Scientist: What surface does this minibinder cover on its target, the DUF4279 domain-containing protein from Campylobacter? Here are the sequences.

Target: MKDNEVVLILSIESDRDLSETISSSGISTTKTWHKGDLKIKGSILKYKNFGFSIEEKFYDIPSAGDLIKKFLADINVARSIKLQSVKKLLRVVIYSNCSLPGLYYDTDLLRLLAGNNINLDNDVYFLDE

Starting binder: HRLERFKRLMERLFKKLVDRINRGLDKVHTVLFILMIFKKHGVKQKFVERFLEIVARAEDGETTPAEFMANFMKLLDDIAADLQ

Here is the predicted structure of the unmutated complex.
Amino acid sequence: MKDNEVVLILSIESDRDLSETISSSGISTTKTWHKGDLKIKGSILKYKNFGFSIEEKFYDIPSAGDLIKKFLADINVARSIKLQSVKKLLRVVIYSNCSLPGLYYDTDLLRLLAGNNINLDNDVYFLDE
Amino acid sequence: HRLERFKRLMERLFKKLVDRINRGLDKVHTVLFILMIFKKHGVKQKFVERFLEIVARAEDGETTPAEFMANFMKLLDDIAADLQ
């Protein structure tokens, strides 16, 4: 049984269609959406804007901060995601059975997020409640 | 016993969902987690549909945080009655 599951989701959102930007940038996205697309299959919940996300799942993570650094480095966030007039969010979705990963975010990580105008959202769920 | 634990869990998740909607934060994973719990407990599709409708109305600004929390708690009462 896994101690925890961590899903890292870097989301880029805009009031404008990003299709050309994505195509020209060569960014490999996990998900892309247009205004009006369904957020959840089989639901009435819809996106109210345009965007894309890059997502990866991990298990039994001891440190969220170290994981985030590697994730953002692999995407080359400083080079690839220099988009104007977009909203940038890193979601750290944690599902815990036993223990949480460490949530220590050092100044190097904080500077990287702030320097790229990325908000951080920790979203934690306990599976054994 | 088991029903009471379910009700307490659902109330906590509804409060979390209300907070995320009220703050303009992403709610997709909260919704998906609630749906997973509904599935585990055999919650009927009609209640799942009511849940999603409450979320959609709140997201569109049709209800206040207090109103949609009340709508969620009414739904939970109905689910609990059905599961008894």

Colleague: It covers a set of strands bearing aromatic and charged side chains, a neighboring loop of lysines and hydrophobic residues, and the target's C-terminal tail. All the structures and outcomes we discuss are computed predictions, plausible but unverified by measurement.

Scientist: In binder helix 2, Phe33 rests against the target's Tyr95, Tyr125 and Leu127. Would an F33H variant be preferred over its parent, the best design so far?

Colleague: No, neither is predicted to bind better, so Phe33 stays. Histidine keeps only the Tyr125 contact, but its flat ring may be an adequate substitute.

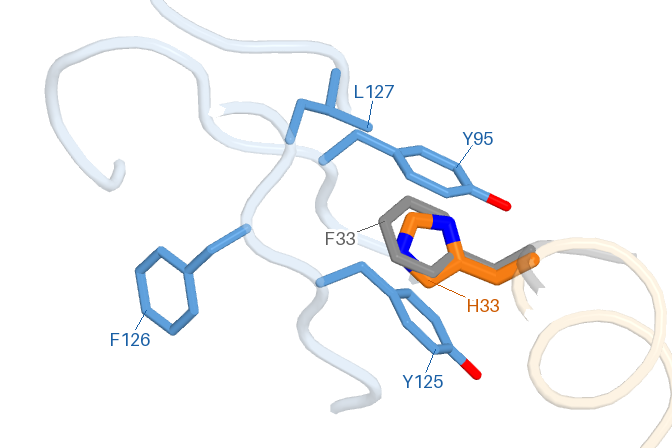
F33H near target Tyr95, Tyr125 and Leu127, with the old side chain gray, the new one orange and target residues blue. The close-ups each come from a single predicted structure, whose polar contacts are dashed; the discussion ignores those that don't recur across predictions.

Scientist: Binder Thr30 lies against target Tyr125, hydrogen-bonding to it through both backbone and side chain. Say we make T30Y: gain, loss or no real change?

Colleague: A large predicted loss. The variant has no reliable modelled placement on the target. Probably a bulky ring cannot fit where the small threonine makes close polar contacts.

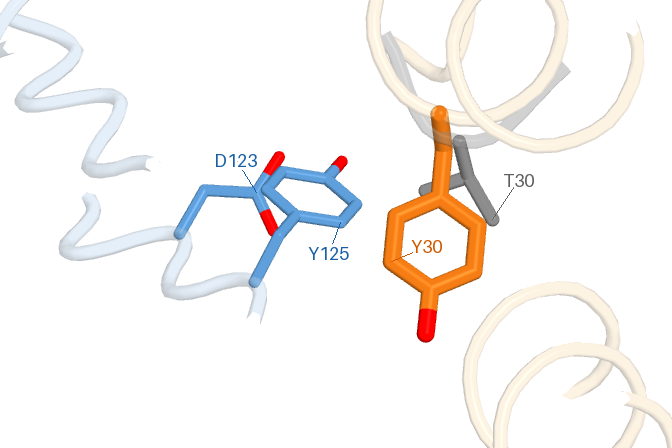
T30Y beside target Asp123 and Tyr125.

Scientist: Leu9, in binder helix 1, touches the target's last residue, Glu129. Is L9R predicted to be the better binder?

Colleague: Yes, predicted better, and it becomes the parent. Arginine keeps that contact, adds a salt bridge to Glu129, and hydrogen-bonds to the target backbone at Phe126 and Glu129. Its positive, donor-rich tip seems to suit the acidic tail.

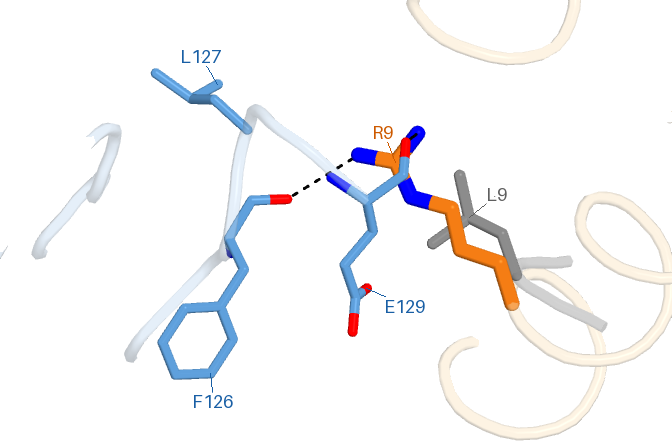
L9R with target Phe126, Leu127 and Glu129.

Scientist: In binder helix 3, Glu59 forms a salt bridge with target Lys39 and touches Lys48. Is E59Y worse at binding than the parent?

Colleague: No, they're predicted comparable, and Glu59 stays. Tyrosine meets target Leu45 and Lys48 and hydrogen-bonds to Lys48 and the Lys46 backbone. Lys39 pairs with binder Asp26 instead, while binder Leu32 and Asp60 lose contacts, so gains and losses may cancel.

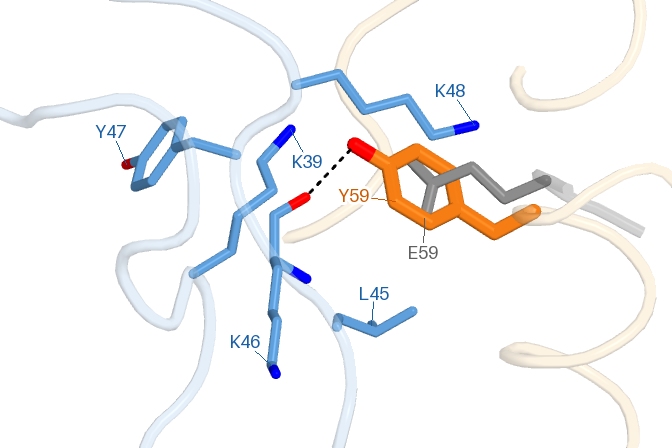
E59Y among target Lys39, Leu45, Lys46 and Lys48.

Scientist: Back at binder Phe33, against target Tyr95, Tyr125 and Leu127, would F33V make a stronger or weaker candidate?

Colleague: Weaker, the prediction suggests. Valine reaches only Tyr125. That is also true of histidine, so the contacts alone don't explain the difference, but a short, branched side chain may cover this patch less well than a ring.

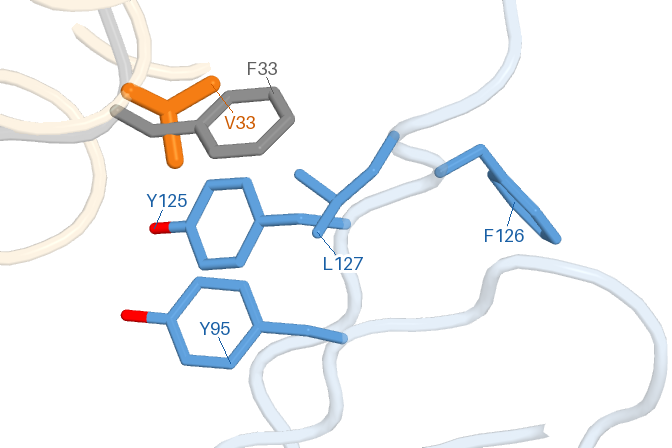
F33V facing target Tyr95, Tyr125 and Leu127.

Scientist: Val31, in binder helix 2, touches Ile40 in the target's loop. After V31I, does the binder hold on more or less avidly?

Colleague: Apparently neither, as modelled, so valine stays. Isoleucine touches the same residue, and its extra carbon seems to find nothing new.

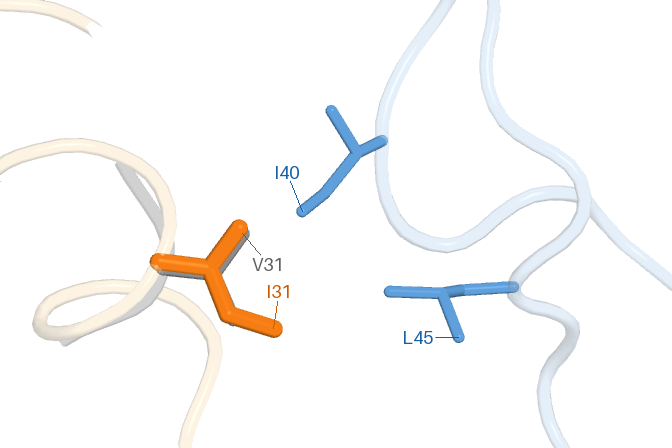
V31I near target Ile40 and Leu45.

Scientist: Asp60, in binder helix 3, forms a salt bridge with target Lys48. Would D60N be preferred over the parent?

Colleague: No, neither is expected to bind better, and we keep Asp60. Asparagine has no lasting target contact, and binder Glu59 also loses its bridge to target Lys39. These charge pairs may contribute little in this parent.

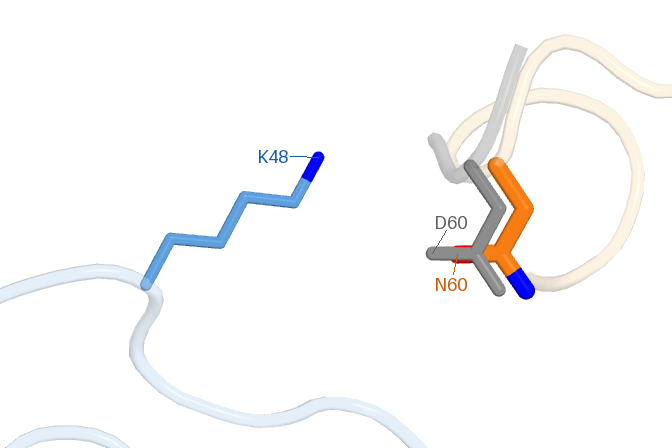
D60N beside target Lys48.

Scientist: On the same helix, Leu52 contacts target Ser43. Say we swap in L52M: gain, loss or no real change?

Colleague: No real change in predicted binding, so the parent stands. Methionine touches target Leu45 instead, probably an even trade.

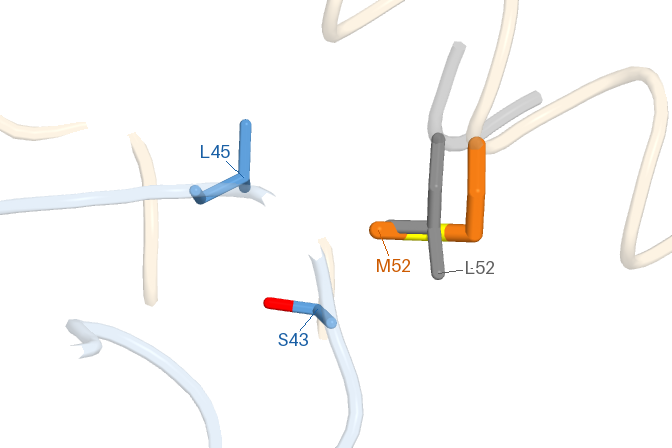
L52M with target Ser43 and Leu45.

Scientist: Binder Arg9 pairs with target Glu129 and hydrogen-bonds to the tail's backbone. Is R9W predicted to be the better binder?

Colleague: No, predicted worse. Tryptophan gives up those bonds to lie against target Leu127, and binder Arg12 loses its bridge to Glu129. Binder Leu13 and Ile37 gain packing contacts, but these apparently cannot replace the polar network.

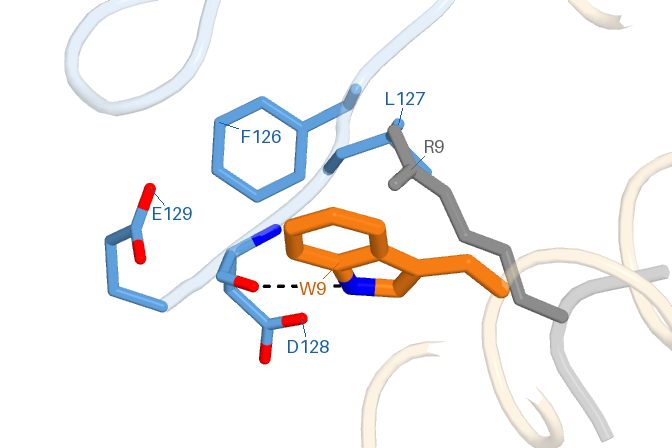
R9W along the target tail, from Phe126 to Glu129.

Scientist: Lys27, in a binder loop, sits near the like charge of target Lys39, while binder Leu52 touches target Ser43. Is K27T+L52Y worse than the parent?

Colleague: No, it's predicted to bind better, and both swaps carry forward. Thr27 hydrogen-bonds to Lys39, and Tyr52 spreads across target Ser43, Ile44 and Leu45. Relief of repulsion and broader packing could each help, even though binder Arg20 now approaches target Arg91. Neither swap can be credited alone.

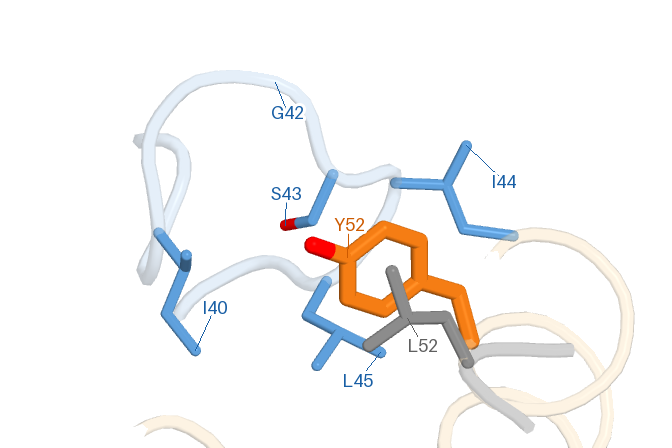
L52Y against the target loop, including Ser43, Ile44 and Leu45.

Scientist: In this parent, binder Glu59 still pairs with target Lys39. Would E59W be a stronger or weaker candidate?

Colleague: Weaker, by the prediction. Tryptophan contacts target Lys39 and Lys48 and hydrogen-bonds to Lys48 and the Lys46 backbone. Lys39 gains binder Asp26 as a partner but loses both Glu59 and Thr27, which may be the greater cost.

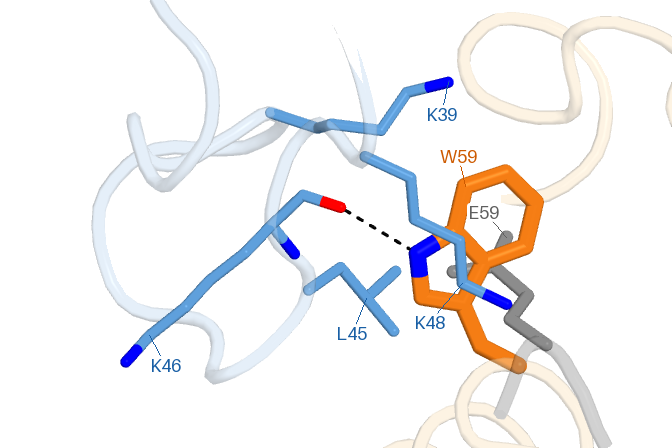
E59W among target Lys39, Leu45, Lys46 and Lys48.

Scientist: Binder Phe33 still spans target Tyr95, Tyr125 and Leu127. After F33Q, is binding more or less avid?

Colleague: Less avid, as computed. Glutamine retains only Tyr125, which binder Leu13 now touches too. Since histidine is tolerated, the trouble is more likely the missing ring than polarity itself.

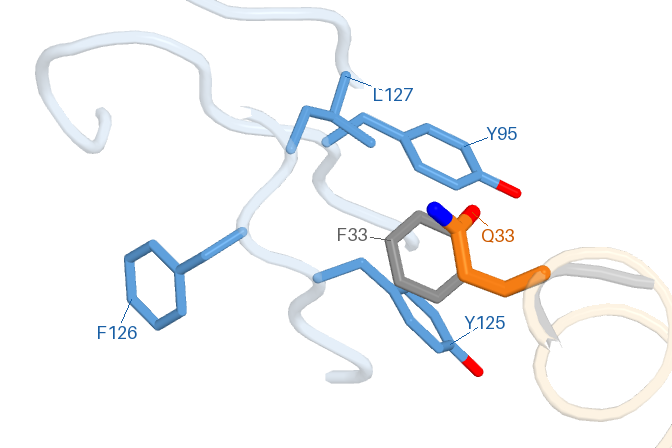
F33Q facing target Tyr95, Tyr125 and Leu127.

Scientist: In the binder loop, Asp26 lies against target Arg91 and forms a salt bridge with it. Would D26P be preferred over the parent?

Colleague: Yes, it's predicted to bind better and becomes the parent. Proline nestles against Leu89 and Arg91 on a target strand, and the backbone of binder Gly24 gains a hydrogen bond to target Lys87. Added packing and perhaps a stiffer loop seem to outweigh the lost bridge.

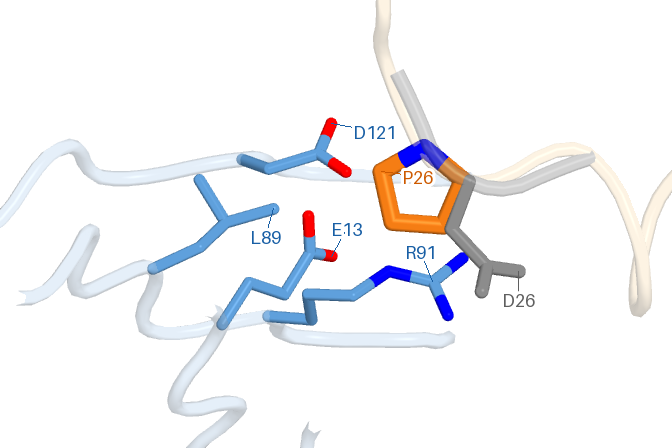
D26P near target Leu89 and Arg91.

Scientist: In binder helix 2, His29 hydrogen-bonds to target Arg91 and touches it, Val93 and Tyr125. Binder Leu35 has no consistent target contact. With H29Q+L35Y, gain, loss or no real change?

Colleague: No real change is predicted, and neither swap is kept. Gln29 preserves the Arg91 hydrogen bond and the Tyr125 contact, which may suffice. Tyr35 finds no stable partner on the target, and binder Tyr52 loses touch with target Leu45.

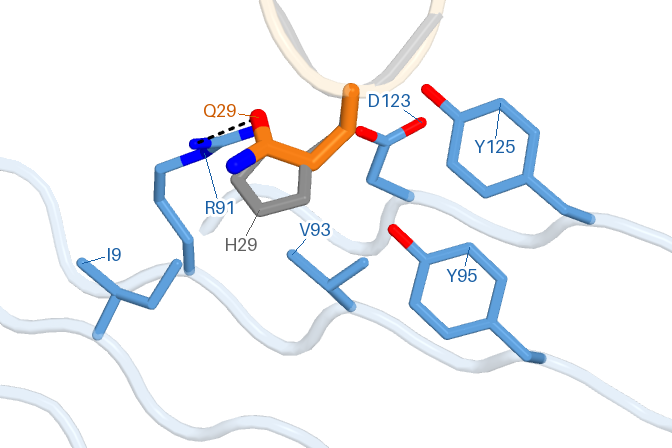
H29Q with target Arg91, Val93 and Tyr125.

Scientist: Binder Val31 now touches both Ile40 and Leu45 of the target. Is V31I predicted to be the better binder in this setting?

Colleague: No, predicted comparable, so valine remains. Isoleucine keeps only Ile40, while binder Leu13 gains contact with target Tyr125. Either branched hydrophobic residue seems to serve.

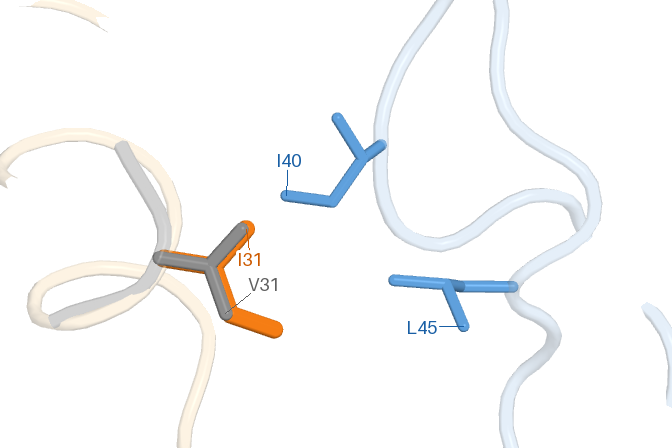
V31I beside target Ile40 and Leu45.

Scientist: With binder Glu59 bridging to target Lys39, is E59Y worse at binding than the current parent?

Colleague: Yes, predicted worse. Tyrosine merely rests against Lys39. Binder Thr27 and Gly24 lose their hydrogen bonds to the target, and binder Val31 loses target Leu45. The same swap is neutral in the earlier parent, so Glu59 may matter more once Thr27 also engages Lys39.

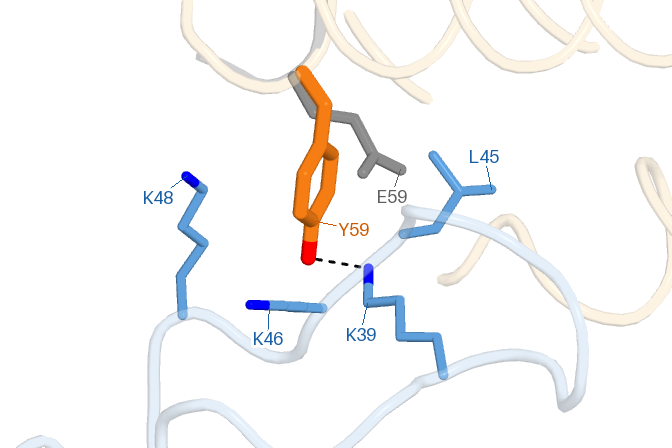
E59Y near target Lys39, Leu45, Lys46 and Lys48.

Scientist: Binder Arg9 bonds with target Phe126 and Glu129, while Leu13, also in binder helix 1, only grazes target Tyr125. Would R9K+L13Q be stronger or weaker?

Colleague: Weaker, it seems from the prediction. Lys9 touches Glu129 without the salt bridge or hydrogen bonds, Gln13 still only grazes Tyr125, and binder Phe33 loses target Tyr95 and Leu127. Lysine may be unable to reproduce arginine's bonding geometry, though L13Q could share the blame.

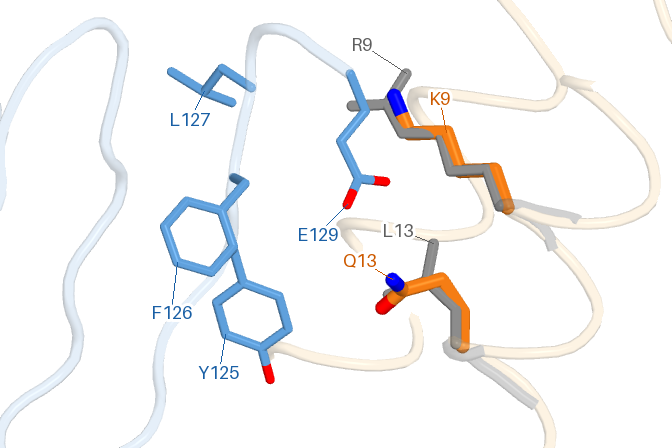
R9K+L13Q with target Tyr125, Phe126, Leu127 and Glu129.

Scientist: Which design ranks best overall?

Colleague: The one carrying L9R+D26P+K27T+L52Y. It is predicted to bind far better than the start, with a confidently modelled interface.

Its sequence is: HRLERFKRRMERLFKKLVDRINRGLPTVHTVLFILMIFKKHGVKQKFVERFYEIVARAEDGETTPAEFMANFMKLLDDIAADLQ

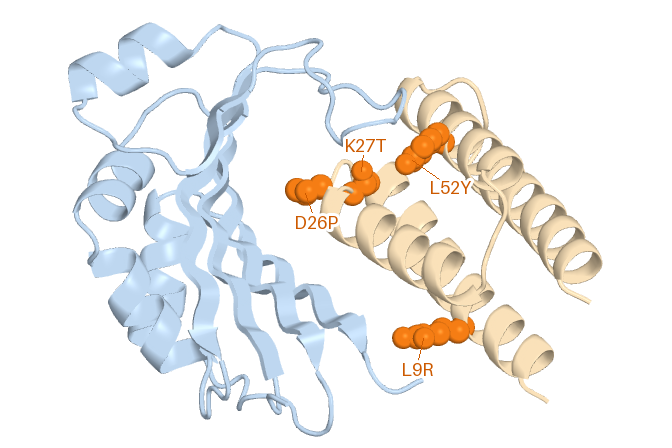
The whole final complex, with the target pale blue, the binder pale orange and side chains that differ from the start as orange spheres.

Scientist: So what does this target want from a binder?

Colleague: Around target Tyr125, the predictions favor a small hydrogen-bonding threonine at binder position 30 and a ring, phenylalanine or histidine, at 33. The acidic tail suits arginine at binder position 9, alongside Arg12. Binder Lys16 and Arg20 pair with aspartates on the target's strands, though no variant tests them.

In the binder loop, the predictions favor proline at 26. They also favor threonine at 27 together with tyrosine at 52, with Glu59 retained to share target Lys39. Binder positions 31 and 60 tolerate conservative swaps. The things to avoid, as modelled, are a bulky ring at 30, valine or glutamine at 33, giving up arginine at 9, and large aromatics at 59 once Thr27 is in place.